Interviewer: The starting design is a nanobody against a DUF6176 family protein from Traorella massiliensis.

Target: MKGDHMKCECSRFRVIEGKSALVDEWLSFLNHHIKETSLTLVDEKIYVEAIFRERNDEGEFLYWFTLEDEGGQKVEESTSWIDQKHLEYWYACIDEDYSSMTLESEVLLIHPDVNL

Nanobody: QVQLQESGGGLVQAGGSLRLSCAASAAISSFFRVGWYRQAPGKERAAAAAATSGGTTRAADSVKGRFTISRDNAKNTVYLQMNSLKPEDTAVYYCAAKKSVYSGDQYWGQGTQVTVSS

Co-folded model of the target and the binder:
Amino acid sequence: MKGDHMKCECSRFRVIEGKSALVDEWLSFLNHHIKETSLTLVDEKIYVEAIFRERNDEGEFLYWFTLEDEGGQKVEESTSWIDQKHLEYWYACIDEDYSSMTLESEVLLIHPDVNL
Amino acid sequence: QVQLQESGGGLVQAGGSLRLSCAASAAISSFFRVGWYRQAPGKERAAAAAATSGGTTRAADSVKGRFTISRDNAKNTVYLQMNSLKPEDTAVYYCAAKKSVYSGDQYWGQGTQVTVSS
């Protein structure tokens, strides 16, 4: 495993107007099932996935931070029931017509005791 | 890298029709979302129509009922059928493709001009 093959990205997605309560339910679902959700990261080759939420005068946003290897299974290809329910929330909550953005890390520091 | 190339733009009278094509260098079935955006002079680029890998299609309210997105996986091509064109539809039309659900960025074509005369 070489650090120069890992991608560290943060992507911003807009929540559909009026869907804040459904996002609450979605994030609660993910946190309630954290063990099962974490197991889905193995085939996806995702080492860290964190979701952040922001509300401002432009709207409501979710930020998706990931640290991953290339070549993992895409979540949309998963047959896991938890990933399928996660995607149902995605389709219901995320405004795909909004111009989302992805930022790649300029600096990635990992504690030397973390084994990747 | 994915290459997208638009064609089919041109000049058309109001009420007319055009079909835009977008040829992709990679299998269009491998993308989570493919779509068409447009940018009118002095305006920001905005979504016109899109299709997801699950088969769902969407059109912006301003073009709903007039624009239809479709795809031909065998020809690796995405189409935008534009009917009942209005002068307000005048814009550069861009094909775009989103690789996976978590991708914030899209691959973009170079654009094709559509001009609708009154």

How does it sit?

Designer: Every structure and binding effect here is a computational prediction, not a measurement. Numbering runs sequentially along each chain, without an antibody scheme. The binder's CDR3 lays Val101 and Tyr102 against the target's helical Trp90, then hydrogen-bonds to the target's strand residue Thr102. In CDR1, Phe32 rests on target Tyr91. The binder's Arg33, Arg58 and Lys98 form salt bridges with an acidic target loop carrying Glu96 and Asp97.

Interviewer: Take K99G+S103G in CDR3. Lys99's backbone bonds to target Lys74, and Ser103 grazes target Phe13 and Thr102. Does predicted binding drop?

Designer: Yes, it drops, and no reliable pose emerges. Glycines may leave the loop too flexible, though neither substitution can be blamed individually.

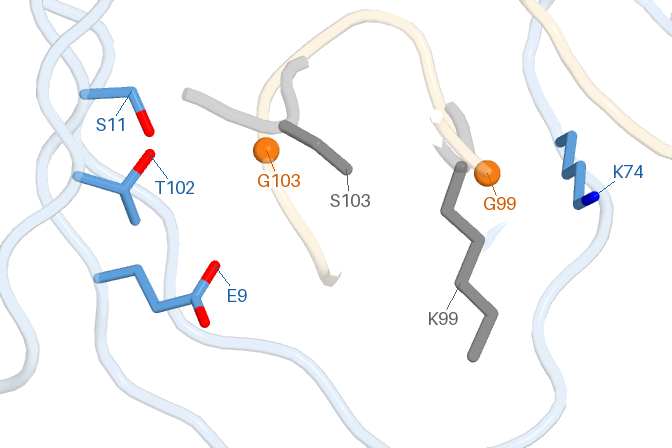
K99G+S103G near target Glu9, Ser11, Lys74 and Thr102, with old side chains gray, new ones orange and target residues blue. Here and below, any dashes link polar atoms that lie close in one sampled model; the text goes by what most predictions agree on, which may be fewer bonds.

Interviewer: Gln106 in CDR3 has no steady target contact. Does Q106Y weaken the modelled interaction?

Designer: No, it is essentially unaffected. The tyrosine only brushes target Glu96. Elsewhere, binder Thr52 meets target Tyr91, while backbone bonds to target Glu76 and Thr102 disappear. The starting design remains the incumbent, our best so far.

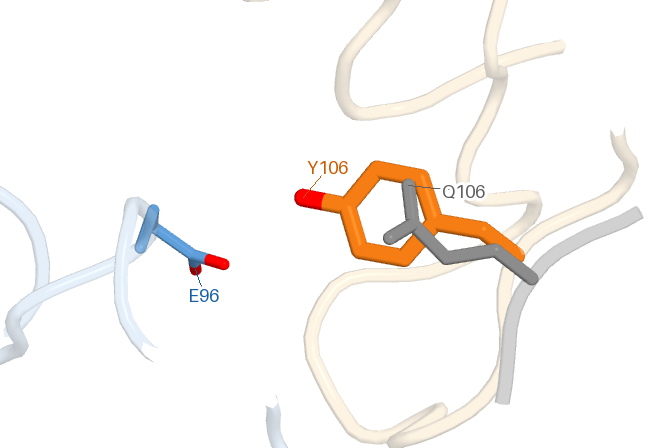
Q106Y beside target Glu96.

Interviewer: Thr52 in CDR2 has no lasting contact, while Val101 touches target Glu76, Leu87 and Trp90 and bonds to Glu76 through its backbone. Where does T52Y+V101I land relative to the incumbent?

Designer: Above it in the predictions, so both substitutions carry forward. Tyr52 lies against target Tyr91, and Ile101 against target Val75 and Trp90. The Glu76 bond goes, as do binder Arg58's salt bridge and binder Ser100's contact with target Lys74. Added nonpolar packing on the helices plausibly outweighs those losses, but the credit can't be divided.

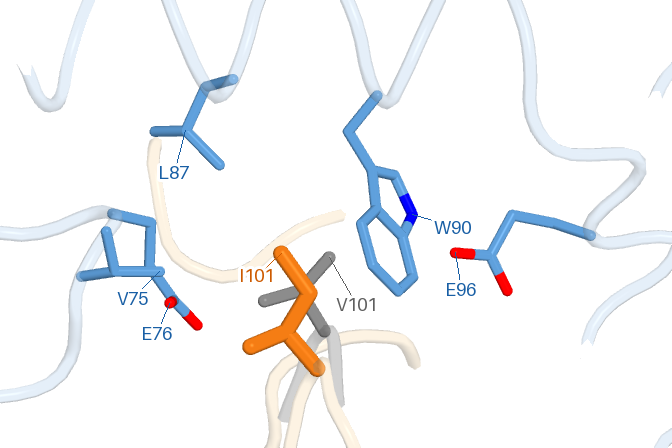
V101I among target Val75, Glu76, Leu87, Trp90 and Glu96.

Interviewer: With Ile101 sitting on target Val75 and Trp90, might I101L be expected to bind more poorly?

Designer: No, binding should be similar. Leucine keeps those contacts, reaches target Leu87 and restores the backbone bond to target Glu76. This hydrophobic patch seems to accept either shape. Isoleucine stays.

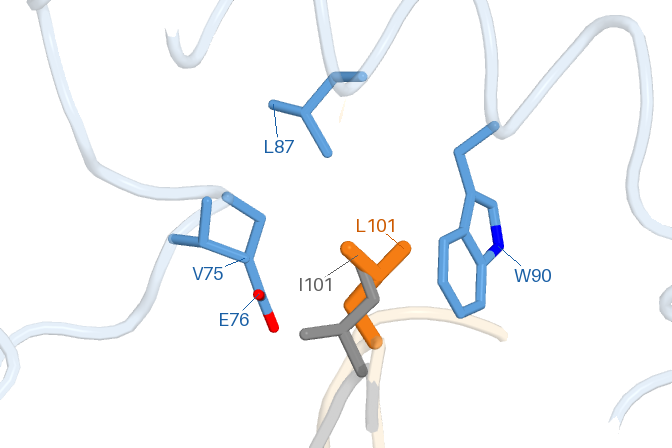
I101L with target Val75, Glu76, Leu87 and Trp90.

Interviewer: The binder's Phe32 rests against target Glu76 and Tyr91. Could F32L weaken the interaction?

Designer: Yes, the prediction is much weaker, and the binder has no dependable placement. Leucine is still hydrophobic, so what it lacks is probably the broad, flat ring against target Tyr91.

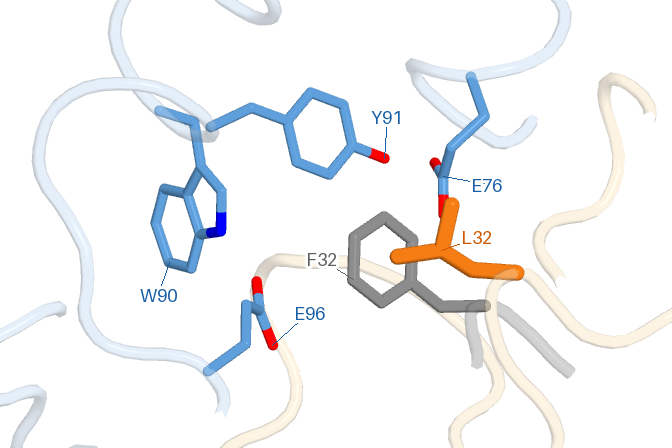
F32L near target Glu76, Trp90, Tyr91 and Glu96.

Interviewer: Binder Tyr102 contacts target Glu49, Trp64 and Trp90, and hydrogen-bonds to His86 and, by its backbone, Ser11. Binder Gly104's backbone bonds to target Ser11 and Thr102. Tell me plainly whether Y102F+G104S helps or harms.

Designer: It harms predicted binding. Phe102 makes backbone bonds to target Ser11 and Thr102 and touches target Phe13 and Trp64, but loses His86, Glu49 and Trp90. Ser104 merely skims target Ser100 and Thr102. The missing hydroxyl could be responsible, as could a polar serine against the strand.

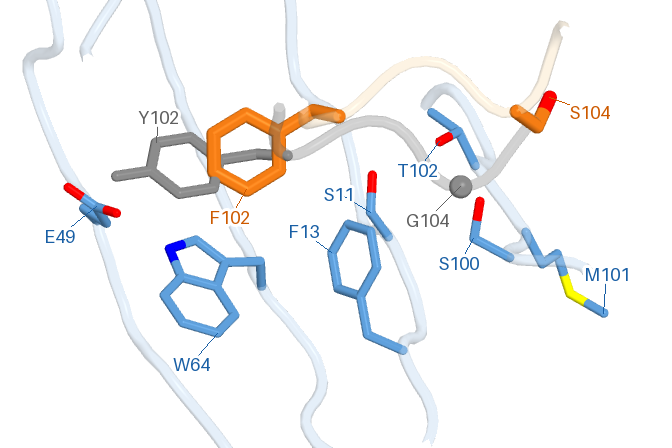
Y102F+G104S with target Ser11, Phe13, Glu49, Trp64, Ser100, Met101 and Thr102.

Interviewer: Judge G104L alone, at that glycine bonded to target Ser11 and Thr102. Does binding drop?

Designer: Yes, it is predicted to drop, and the pose becomes uncertain. A backbone held this close to the target's strands probably leaves too little room for leucine.

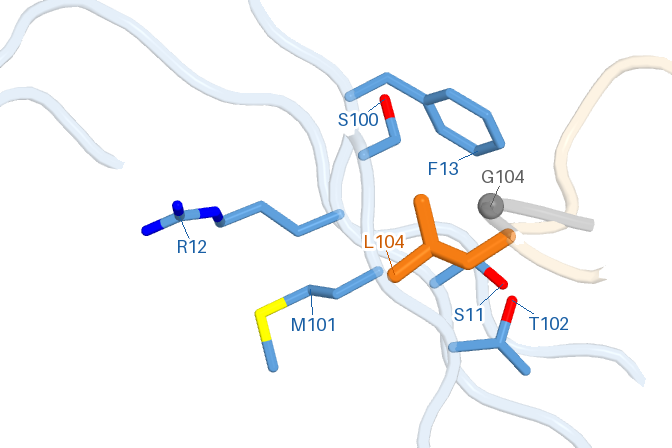
G104L laid onto the earlier design's pose, with target Ser11, Arg12, Phe13, Ser100, Met101 and Thr102.

Interviewer: Binder Lys98 forms a salt bridge with target Glu96, and Tyr102 sits against target Trp64 and Trp90, bonded to His86. Does K98V+Y102A weaken the interaction?

Designer: Yes, greatly, in the prediction, which finds no convincing pose. The design gives up both a charge pair and a large aromatic contact, and either loss might suffice.

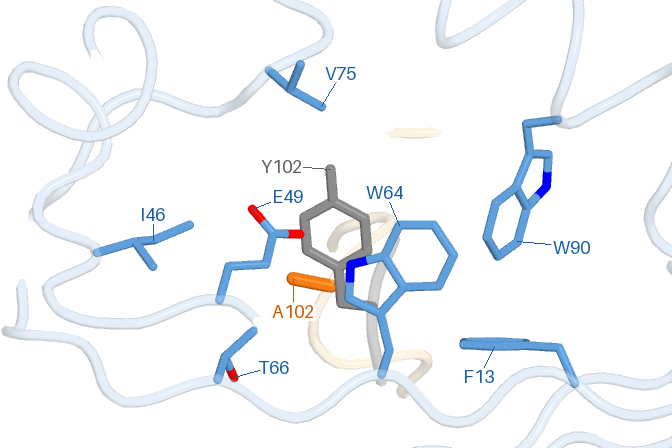
Y102A amid target Phe13, Ile46, Glu49, Trp64, Thr66, Val75 and Trp90.

Interviewer: Ser30 in CDR1 bonds through its backbone to target Lys74. Where does S30D land?

Designer: On par with the incumbent in predicted binding, so it isn't kept. Aspartate retains the bond but makes no salt bridge to the lysine. A backbone contact may care little about the side chain.

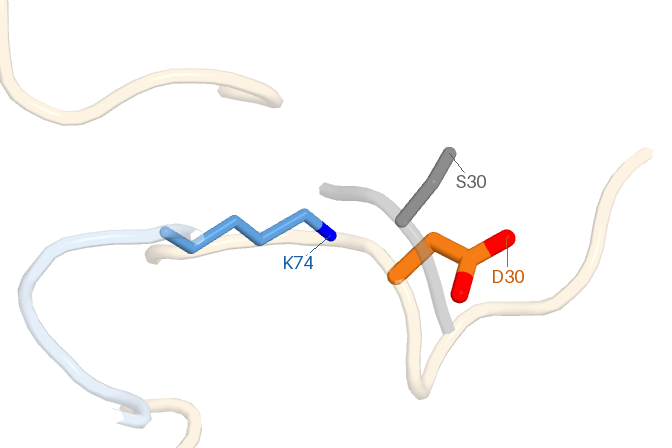
S30D beside target Lys74.

Interviewer: Tyr102 has its tryptophan contacts and bond to target His86, while Ser103 lightly touches target Glu9, Ser11, Phe13 and Thr102. Might Y102F+S103Q bind more poorly?

Designer: Yes, far poorer binding is expected, with no trustworthy pose. Both designs containing Phe102 fall behind, which suggests the hydroxyl matters, but both carry another substitution. Glutamine may also be too long here.

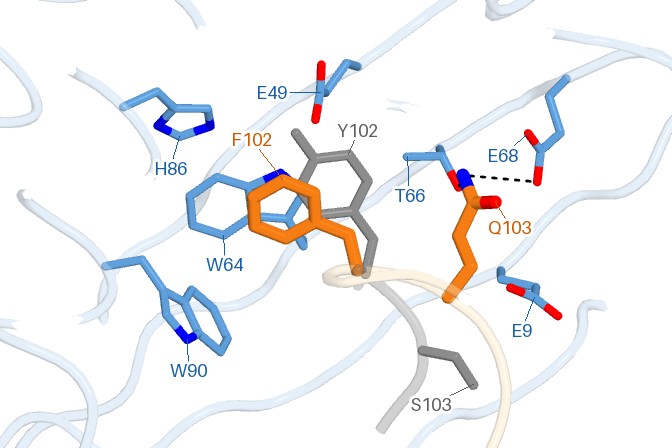
Y102F+S103Q with target Glu9, Glu49, Trp64, Thr66, Glu68, His86 and Trp90.

Interviewer: In the incumbent, CDR3's Asp105 only just reaches target Thr102. Could D105N weaken the interaction?

Designer: Unlikely; it should stay similar. Asparagine lies against target Thr102 and hydrogen-bonds to it, yet those contacts bring no clear gain. The charge seems dispensable, though aspartate stays.

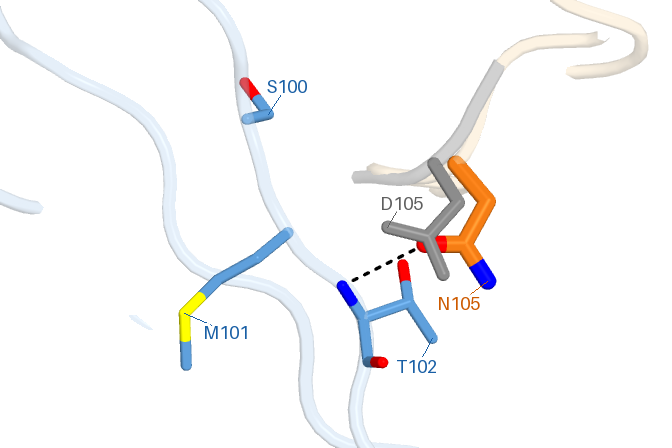
D105N by target Ser100, Met101 and Thr102.

Interviewer: Ser53 in CDR2 grazes target Glu76, and Ser103 skims the strands around target Ser11. Does S53D+S103G help or harm?

Designer: It harms predicted binding severely, leaving no settled pose. Aspartate could repel target Glu76, and glycine could loosen CDR3. The two causes can't be separated.

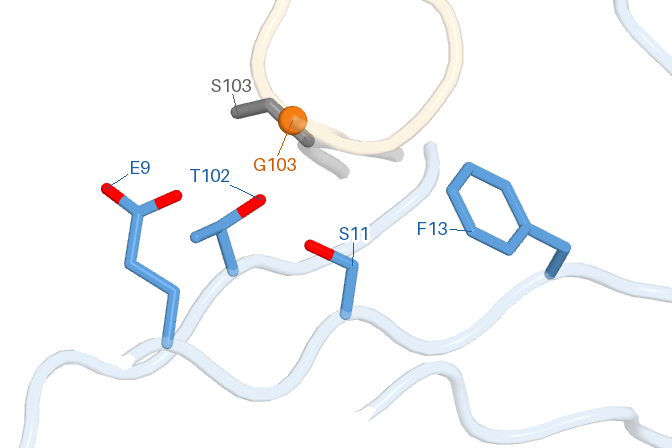
S103G near target Glu9, Ser11, Phe13 and Thr102.

Interviewer: Judge G104A, again at the glycine whose backbone bonds to target Ser11 and Thr102. Does binding drop?

Designer: No, predicted binding climbs, and this becomes the incumbent. Alanine keeps the Ser11 bond and nestles against target Phe13, Ser100 and Met101, although its Thr102 bond and binder Tyr102's bond to target Ser11 go. A methyl group apparently fills a small space that leucine overfills and polar serine may suit less well.

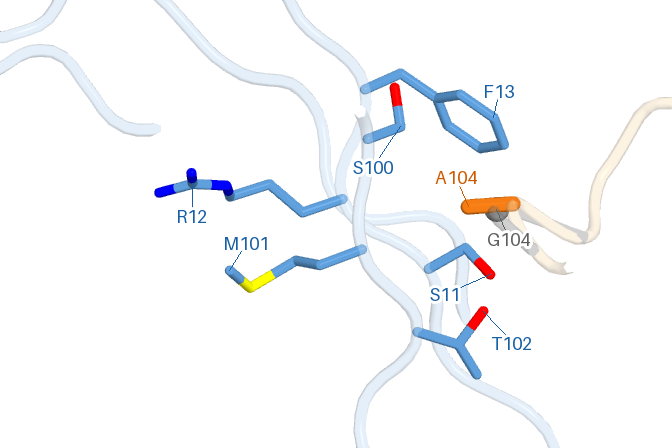
G104A with target Ser11, Arg12, Phe13, Ser100, Met101 and Thr102.

Interviewer: The binder's own Ser100, in CDR3, now has no consistent contact. Does S100W weaken the interaction?

Designer: No, the modelled interaction tightens, and tryptophan is kept. It spreads over target Ile46 and the strand residues Glu9, Thr66 and Glu68. Its large ring probably buries surface that serine couldn't reach.

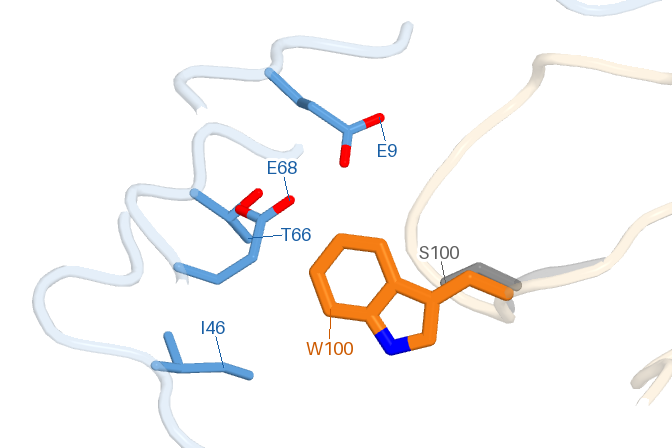
S100W against target Glu9, Ile46, Thr66 and Glu68.

Interviewer: Binder Ser103 now hydrogen-bonds to target Glu9. Where does S103N land relative to the incumbent?

Designer: About level in the predictions, so it isn't adopted. Asparagine keeps that bond and also bonds to and touches target Thr102. Neighboring binder residues gain bonds to target Ser11 and Thr102, and binder Asp105 no longer sits near the like-charged target Glu9, but Trp100 loses its Glu9 contact. The contacts don't explain why so little changes overall.

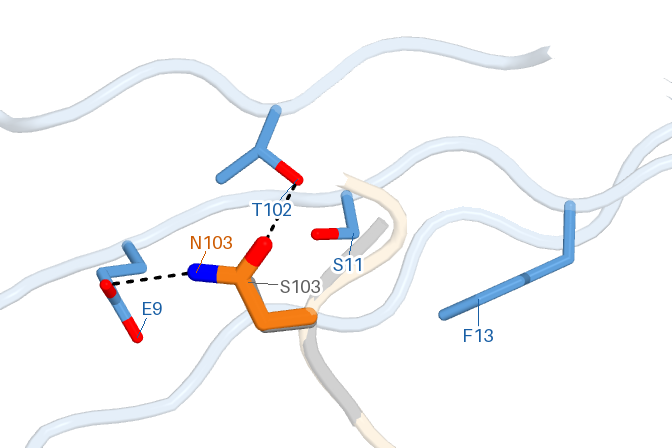
S103N with target Glu9, Ser11, Phe13 and Thr102.

Interviewer: Binder Tyr52 leans on target Tyr91 and Glu96. Binder Tyr102 touches target Ile46, Trp64, His86 and Trp90, bonding to the histidine. Might Y52L+Y102N bind more poorly?

Designer: Yes, much poorer binding is expected, and no pose is well supported. Losing aromatic rings at separate patches probably removes too much packing, though each one's share is unknown.

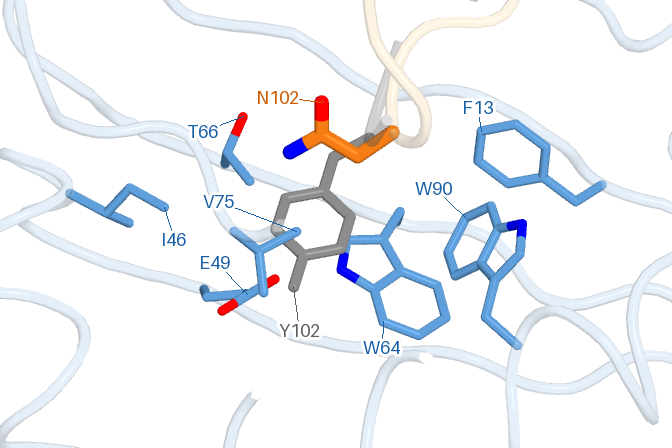
Y102N amid target Phe13, Ile46, Glu49, Trp64, Thr66, Val75 and Trp90.

Interviewer: Thr56 in CDR2 makes no steady contact, and Ser103 bonds to target Glu9. Could T56L+S103N weaken the interaction?

Designer: Unlikely; it should strengthen it, and both substitutions are kept. Leu56 settles against target Tyr91, while Asn103 bonds to target Glu9 and Thr102, with the same neighboring changes as before. Since S103N alone is neutral on the same incumbent, leucine's hydrophobic contact is the likely source of the gain, perhaps with asparagine's help.

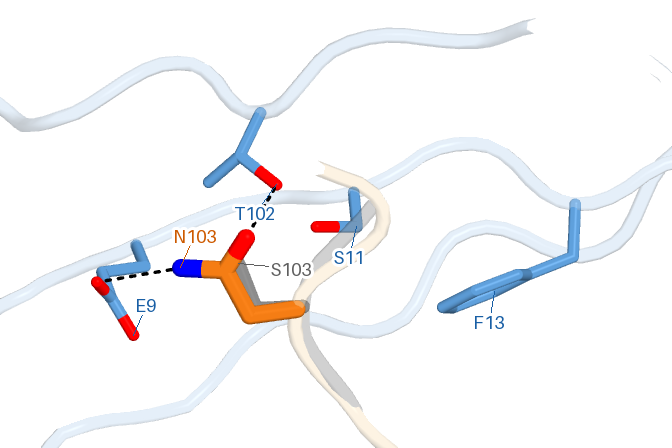
S103N beside target Glu9, Ser11, Phe13 and Thr102.

Interviewer: Which design comes out best overall?

Designer: That one, carrying T52Y+T56L+S100W+V101I+S103N+G104A. It is predicted to bind far better than the start, with a confidently modelled interface.

Final sequence: QVQLQESGGGLVQAGGSLRLSCAASAAISSFFRVGWYRQAPGKERAAAAAAYSGGLTRAADSVKGRFTISRDNAKNTVYLQMNSLKPEDTAVYYCAAKKWIYNADQYWGQGTQVTVSS

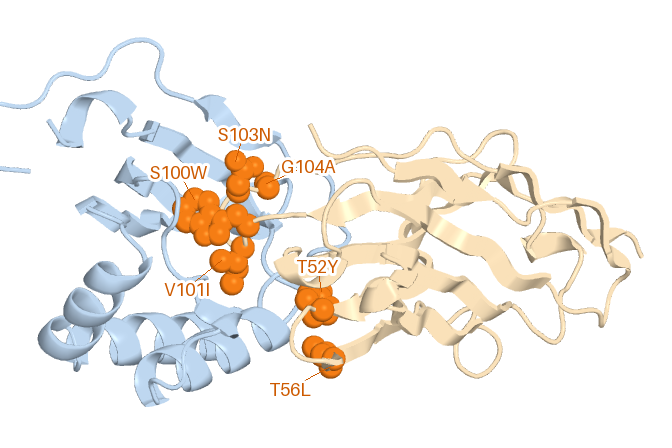
The whole final complex, with the target pale blue, the binder pale orange and side chains that differ from the start as orange spheres.

Interviewer: What does this target want from a binder?

Designer: The predictions favor aromatic and hydrophobic cover on its helices. The binder's Phe32, Tyr52 and Leu56 gather around target Tyr91, and isoleucine or leucine at binder position 101 meets target Val75 and Trp90. Binder Tyr102 spans target Trp64 and Trp90 and bonds to His86. Every design replacing it falls behind, although it is never changed alone.

Along the strands, they favor a large ring at binder position 100, a compact polar serine or asparagine at 103, and alanine at 104, with the CDR3 backbone bonded to target Ser11 and Thr102. The binder's Arg33 and Lys98 supply positive charge opposite target Asp97 and Glu96.

The substitutions tried at binder positions 30, 105 and 106 make little predicted difference. The models argue against trading Phe32's ring for leucine or putting bulk at 104. Less certainly, since the evidence comes from paired substitutions, they discourage new glycines in CDR3, glutamine at 103 and an acidic side chain near target Glu76.